The target is a right-handed beta helix domain-containing protein.

Target sequence: MQGSNNSLRWNETTGNGYAVPNDDFGIGILSGDNNLVEENTAYGNTNGIIIFPPATNTRVRGNVVVGNPPIQQSTGVPGTAGVDIWDQSAPGATSFDKNICVTGVNAPCPNLAPSQVPRKPGL

Starting nanobody, numbered sequentially along its chain: QVQLVESGGGLVQAGGSLRLSCAASGFTDGILIMRWYRQAPGKEREWVAAIDVDDGSTYYADSVKGRFTISRDNAKNTVYLQMNSLKPEDTAVYYCNVMRRLSSGRIRQYWGQGTQVTVSA

A model of the two together, with the target as the first chain:
Amino acid sequence: MQGSNNSLRWNETTGNGYAVPNDDFGIGILSGDNNLVEENTAYGNTNGIIIFPPATNTRVRGNVVVGNPPIQQSTGVPGTAGVDIWDQSAPGATSFDKNICVTGVNAPCPNLAPSQVPRKPGL
Amino acid sequence: QVQLVESGGGLVQAGGSLRLSCAASGFTDGILIMRWYRQAPGKEREWVAAIDVDDGSTYYADSVKGRFTISRDNAKNTVYLQMNSLKPEDTAVYYCNVMRRLSSGRIRQYWGQGTQVTVSA
Repeated sequence: MQGSNNSLRWNETTGNGYAVPNDDFGIGILSGDNNLVEENTAYGNTNGIIIFPPATNTRVRGNVVVGNPPIQQSTGVPGTAGVDIWDQSAPGATSFDKNICVTGVNAPCPNLAPSQVPRKPGL
Repeated sequence: QVQLVESGGGLVQAGGSLRLSCAASGFTDGILIMRWYRQAPGKEREWVAAIDVDDGSTYYADSVKGRFTISRDNAKNTVYLQMNSLKPEDTAVYYCNVMRRLSSGRIRQYWGQGTQVTVSA
């Protein structure tokens, strides 16, 4: 998603990744201001949701983002294994509310052990 | 065949300037945004600058704002990073990044192999 004042709602994204390690995503906010990411489902991607610089005032709420990647992999390169939610934007540029996620970077996810991570929503 | 090739890196003294280039070949259309990242030894890769292909808006990390300028040659799918007032802490491998919308609607990232910039005290 690029541009400002947009809403991304009620999407299901899966199977994005594996052609190039660690960079693919189910949902991406590439730039823009005041975008809403609401009530989406993302699973089976390398990364579930990525908010990229220079995105600002991004609101991420009510999403179910689990099983990204579907099987945790070691790449031998720190920070390249993928997560459910990865906020790469500036501190304070993204707000999170009522999301379900297991793993994250700069996002309010509990970072559970791989044996505890659901493969799909509702498992 | 899609390829990104960075060039223009080198050794420079503090206060000097360099201009990096990233030539994007094999892209016909669908480029959304072009970025520069950098990675110093033992550190995580960090974002430096971005240019939106549609409207030409430019963005900078706080650490380089006022010293670095990103620009693009629309006809050649080439992005540049003009780096002025270089500091030793700017020493890193600089990577070009491109995001492209495929005909399927999927967005894919592409990375160059990087170019070394070394700023001596």

All structures and binding outcomes described here are computed predictions, and none has been tested by experiment.

The L32F substitution in the binder's CDR1 is predicted to weaken binding greatly. Leu32 rests against target Gln2 and Leu30 and hydrogen-bonds to Gln2 through its backbone, whereas the mutant cannot be placed reliably on the target. The rigid aromatic ring may be too bulky for this site. The starting design remains the incumbent.

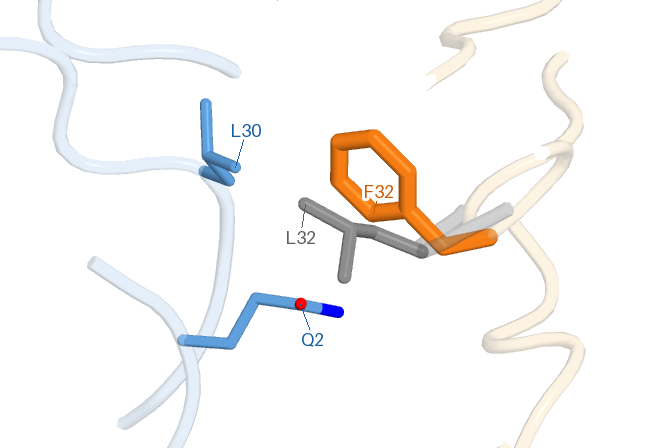
L32F beside target Gln2 and Leu30, with the old side chain in gray, the new one in orange and target residues in blue. Here and below, any dashes link polar atoms that lie close in one sampled model; only those that persist from model to model count as bonds in the text.

With R108H in CDR3, predicted affinity is essentially unchanged. Binder Arg108 only grazes target Val20 and Asp24, and histidine makes no consistent contact, so there appears to be little to lose here in this design. Arginine is retained.

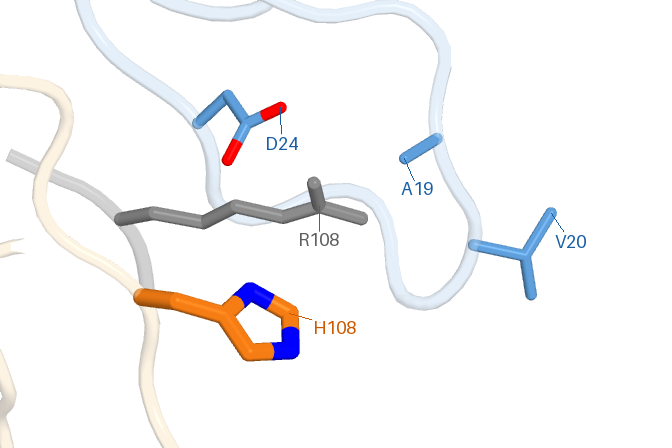
R108H with target Ala19, Val20 and Asp24.

The R108S mutant also has about the same predicted affinity as the incumbent. The small serine makes no stable contact with the target. Elsewhere, binder Tyr37 comes to lie against target Pro53 without evident benefit, and the substitution is not kept.

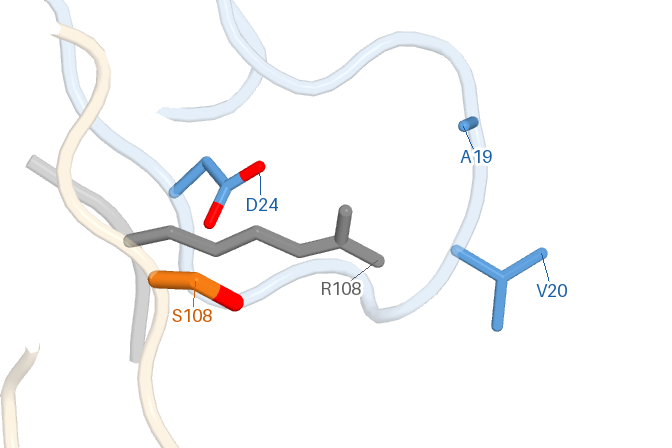
R108S with target Ala19, Val20 and Asp24.

In CDR1, I33V leaves predicted binding much as it was. Binder Ile33 brushes target Gln2, Leu30, Ser31 and Pro54. The shorter valine settles against Leu30, and binder Asp52 gains a hydrogen bond to target Ser31. These added contacts bring no clear advantage, and the incumbent stands.

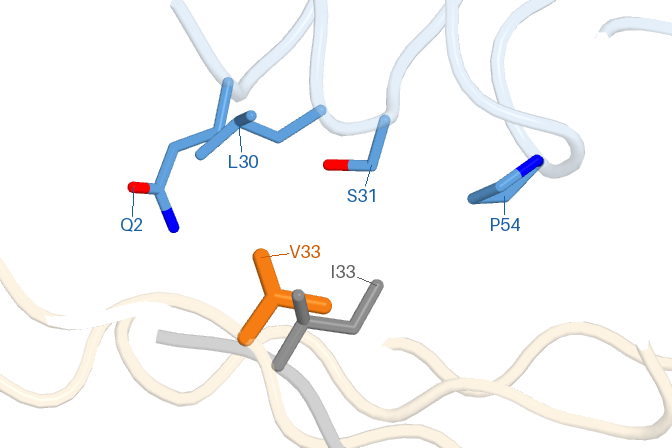
I33V among target Gln2, Leu30, Ser31 and Pro54.

Predicted affinity holds steady with L32M. Methionine reproduces both leucine's backbone hydrogen bond to target Gln2 and its packing against target Gln2 and Leu30. A flexible hydrophobic chain of similar volume seems to fit where phenylalanine does not, but it offers no gain and leucine stays.

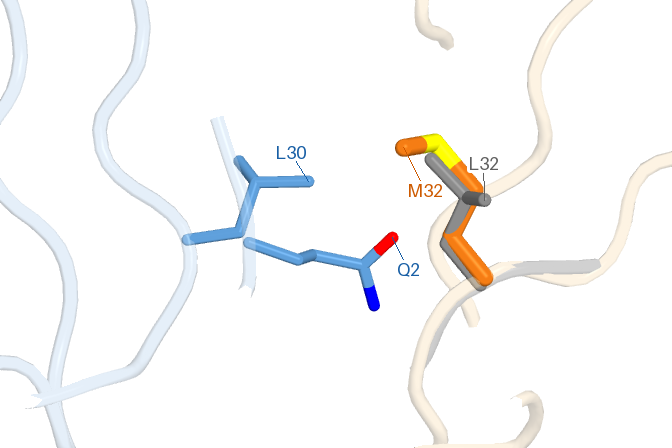
L32M next to target Gln2 and Leu30.

The CDR3 substitution Q109L is predicted to weaken binding. Binder Gln109 hydrogen-bonds to the backbone of target Asp23 and lies against that residue and target Phe52. The mutant has no dependable modelled orientation, so its contacts are uncertain. Leucine's side chain cannot form the hydrogen bond, which is a plausible cause, and glutamine is retained.

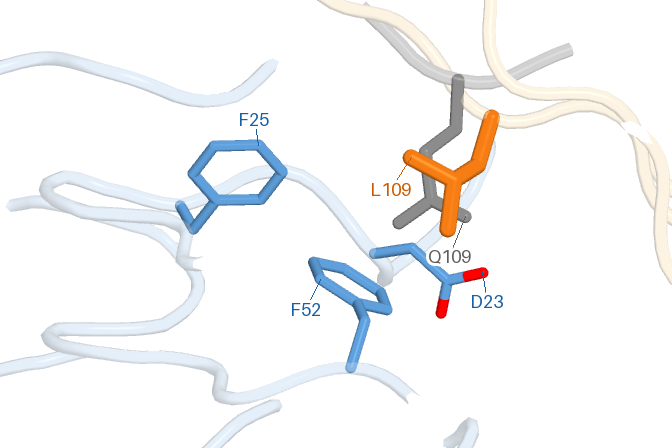
Q109L with target Asp23, Phe25 and Phe52.

With R106T, also in CDR3, predicted affinity is higher. Binder Arg106 makes only glancing contact with target Asn16 and Gly17, whereas threonine hydrogen-bonds to Asn16 and sits against target Asp24. Nearby, binder Arg108 now packs against Asp24 and forms a salt bridge with it, and binder Tyr59 gains contact with target Ser31. The short polar side chain may let the loop seat more closely, bringing the opposite charges together. This mutant becomes the incumbent.

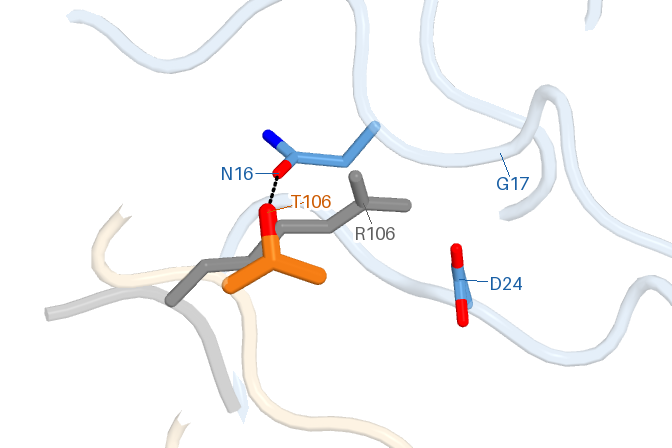
R106T beside target Asn16, Gly17 and Asp24.

In CDR2, D52L lowers predicted affinity. Binder Asp52 hydrogen-bonds to target Gln2, while leucine instead leans on target Ser31, and the nanobody shifts position. Binder Leu32 loses its backbone bond to Gln2 and its packing against target Leu30, and binder Ala50 leaves target Pro54. New links to target Asp23, a salt bridge from binder Arg45 and a hydrogen bond from binder Gln109, do not compensate. Aspartate probably helps hold the binder's orientation, and it is kept.

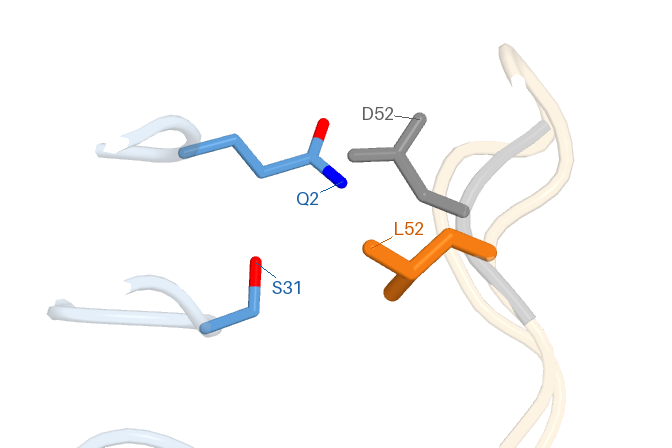
D52L with target Gln2 and Ser31.

The I107L substitution in CDR3 is predicted to weaken binding. Both isomers contact target Phe25, but the mutant loses the hydrogen bond from binder Thr106 to target Asn16, along with the packing of binder Arg108 and Tyr59 against target Asp24 and Ser31, respectively. In exchange, binder Met99 reaches Phe25 and binder Gln109 bonds to the backbone of target Asp23. Isoleucine's branching near the main chain may help position its neighbors, and the incumbent is unchanged.

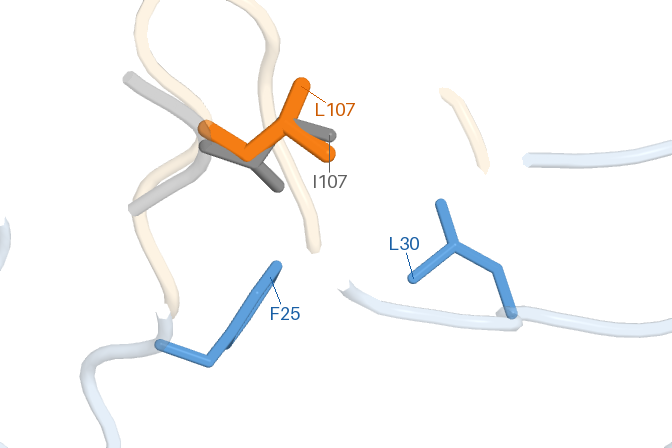
I107L near target Phe25 and Leu30.

Predicted affinity is lower for the T106L mutant. Threonine's hydrogen bond to target Asn16 and its packing against target Asp24 give way to a faint contact with Asn16, and binder Arg108 also stops packing against Asp24. Binder Met99 gains contact with target Phe25, but not enough to offset this. Since both arginine and leucine fare worse, the site appears to suit a small hydrogen-bonding residue, and threonine stays.

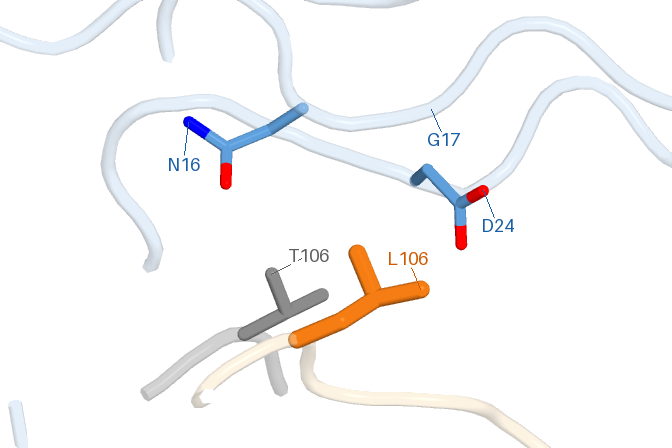
T106L beside target Asn16, Gly17 and Asp24.

The I33P substitution makes little difference to predicted affinity. In the incumbent, Ile33 rests on target Leu30, whereas proline only skims target Gln2. Binder Leu32 and Asp52 lose their hydrogen bonds to Gln2, and Leu32 parts from Leu30, while binder Gln109 gains a bond to the backbone of target Asp23. The contacts do not explain why these losses are tolerated. Proline is not adopted.

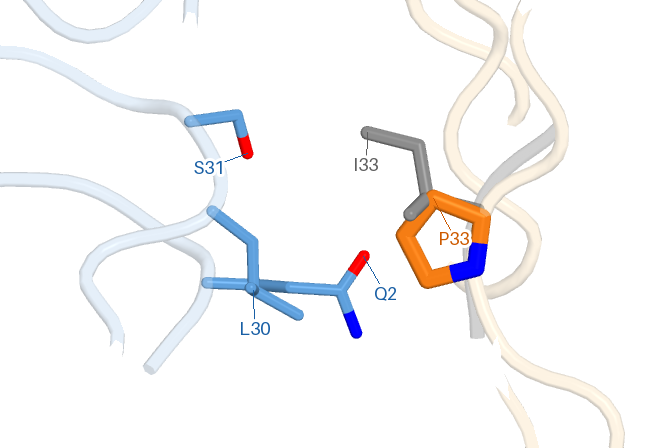
I33P with target Gln2, Leu30 and Ser31.

With R35K in CDR1, predicted binding is comparable to the incumbent's. Binder Arg35 hydrogen-bonds to the backbones of target Leu30 and Pro53 and lies against target Phe52. Lysine keeps only the bond to Pro53. A long, positively charged donor apparently suffices in this background, but arginine is carried forward.

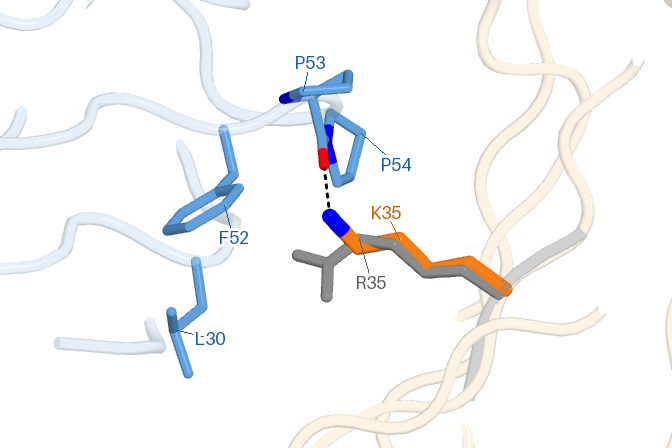
R35K among target Leu30, Phe52, Pro53 and Pro54.

The I33T substitution is predicted to strengthen binding. Isoleucine's packing against target Leu30 is replaced by only light contact with target Gln2 and Leu30. Elsewhere, binder Gln109 regains its hydrogen bond to the backbone of target Asp23, and binder Ala50 loses contact with target Pro54. The same Gln109 bond appears with proline, so the contacts alone do not account for the gain, which may be indirect. The mutant, now carrying I33T and R106T, becomes the incumbent.

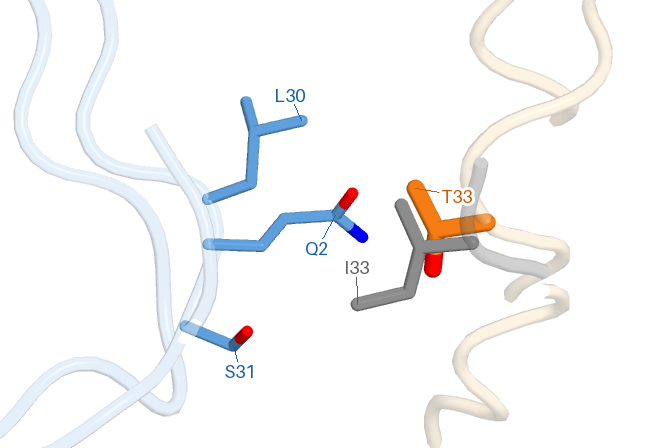
I33T with target Gln2, Leu30 and Ser31.

Predicted affinity is much lower with R35W. Tryptophan lies against target Phe52 and Pro54 but gives up arginine's hydrogen bonds to the backbones of target Leu30 and Pro53. Binder Gln109 also loses contact with Phe52, although binder Thr33 gains a hydrogen bond to target Gln2. A bulky ring seems a poor replacement for a flexible donor that can reach backbone carbonyls, and it is not kept.

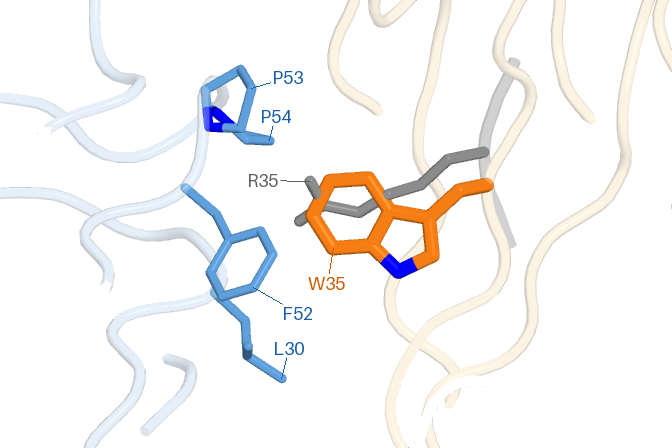
R35W among target Leu30, Phe52, Pro53 and Pro54.

Made on the incumbent that carries Thr33, R35K is predicted to weaken binding. Here lysine preserves the hydrogen bonds to the backbones of target Leu30 and Pro53. Binder Thr33 and Ala50 gain packing against target Leu30 and Pro54, respectively, but binder Asp52 loses its bond to target Gln2. That loss may contribute, as lysine's own contacts do not explain the decline. Tolerance of lysine evidently depends on the surrounding sequence, and arginine stays.

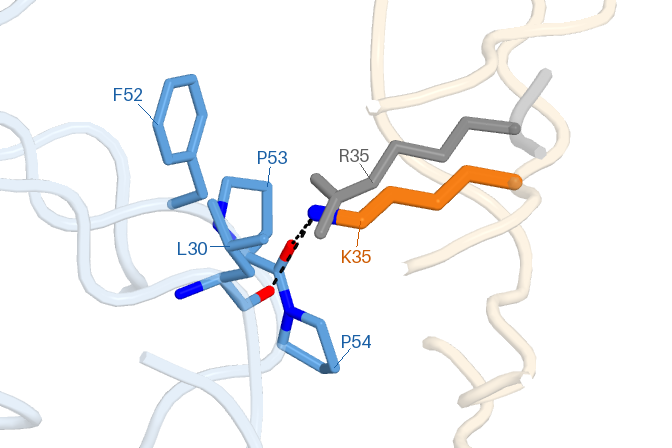
R35K with target Leu30, Phe52, Pro53 and Pro54.

The Q109E mutant has lower predicted affinity. Glutamine hydrogen-bonds to the backbone of target Asp23 and contacts both Asp23 and target Phe52. Glutamate has a similar shape but lacks the amide donor and puts a negative charge near Asp23, which probably repels it. Binder Trp111 also loses its hydrogen bond to Asp23, and added packing of binder Thr106 against target Asp24 does not make up the difference. The incumbent stands.

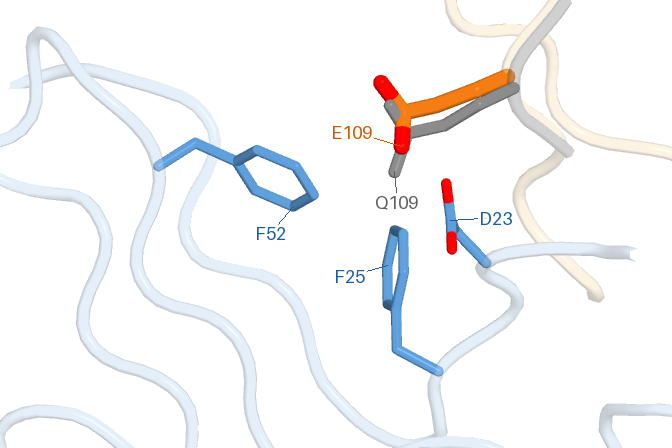
Q109E with target Asp23, Phe25 and Phe52.

With L32G, predicted affinity falls sharply. Glycine keeps the backbone hydrogen bond to target Gln2 but has no side chain to cover target Leu30, and binder Asp52 loses its bond to target Ser31. Lost hydrophobic contact and a more flexible CDR1 are both plausible causes. Leucine is retained.

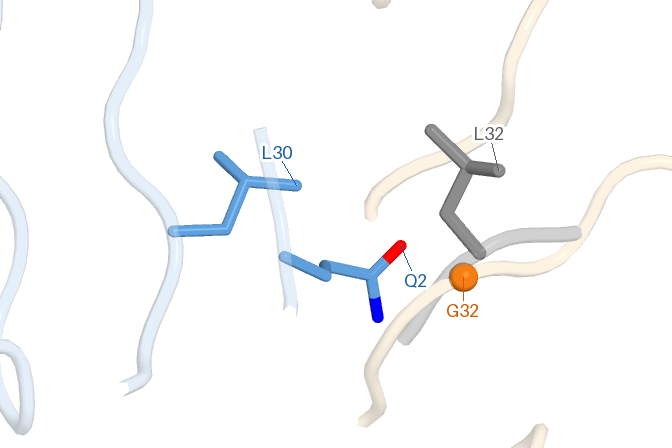
L32G next to target Gln2 and Leu30.

The best design overall carries I33T and R106T. Its interface is modelled with confidence, and its predicted affinity is much higher than that of the starting nanobody.

Final sequence: QVQLVESGGGLVQAGGSLRLSCAASGFTDGILTMRWYRQAPGKEREWVAAIDVDDGSTYYADSVKGRFTISRDNAKNTVYLQMNSLKPEDTAVYYCNVMRRLSSGTIRQYWGQGTQVTVSA

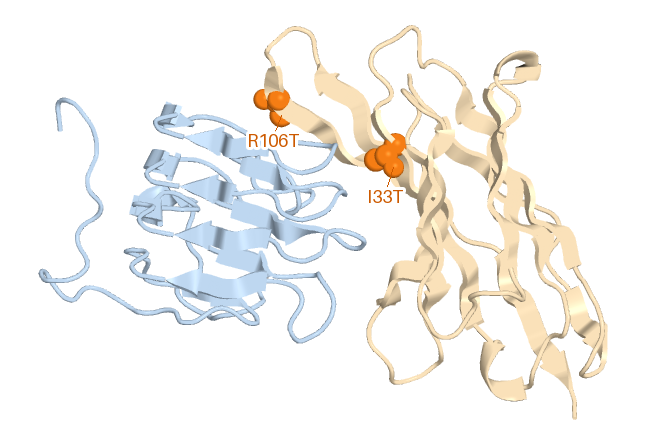
The final complex, with the target in pale blue, the binder in pale orange and the side chains introduced by I33T and R106T as orange spheres.

Against this target, the predictions favor a binder that combines well-placed hydrogen bonds with closely sized hydrophobic side chains. In CDR3, they favor a small polar threonine at 106 for target Asn16, isoleucine at 107 for target Phe25, and a neutral amide at 109 for the backbone of target Asp23. Binder Arg108 pairs with target Asp24 once Thr106 is present, though it is not varied in that setting. In CDR1, position 32 suits a medium-sized hydrophobic residue, leucine or methionine, against target Leu30. Threonine does best at 33, for unclear reasons, and arginine at 35 is the most dependable partner for the backbones of target Leu30 and Pro53. In CDR2, Asp52 supplies hydrogen bonds to target Gln2 and Ser31. Binder Trp47, Tyr59 and Met99 add packing around target Leu30, Phe52, Pro53 and Pro54, but their preferences are untested.

The predictions disfavor phenylalanine or glycine at binder position 32, tryptophan at 35 and a negative charge at 109. They also count against leucine in place of the polar residues at 52, 106 and 109. Even conservative substitutions can lower predicted affinity, as I107L does, and as R35K does alongside Thr33.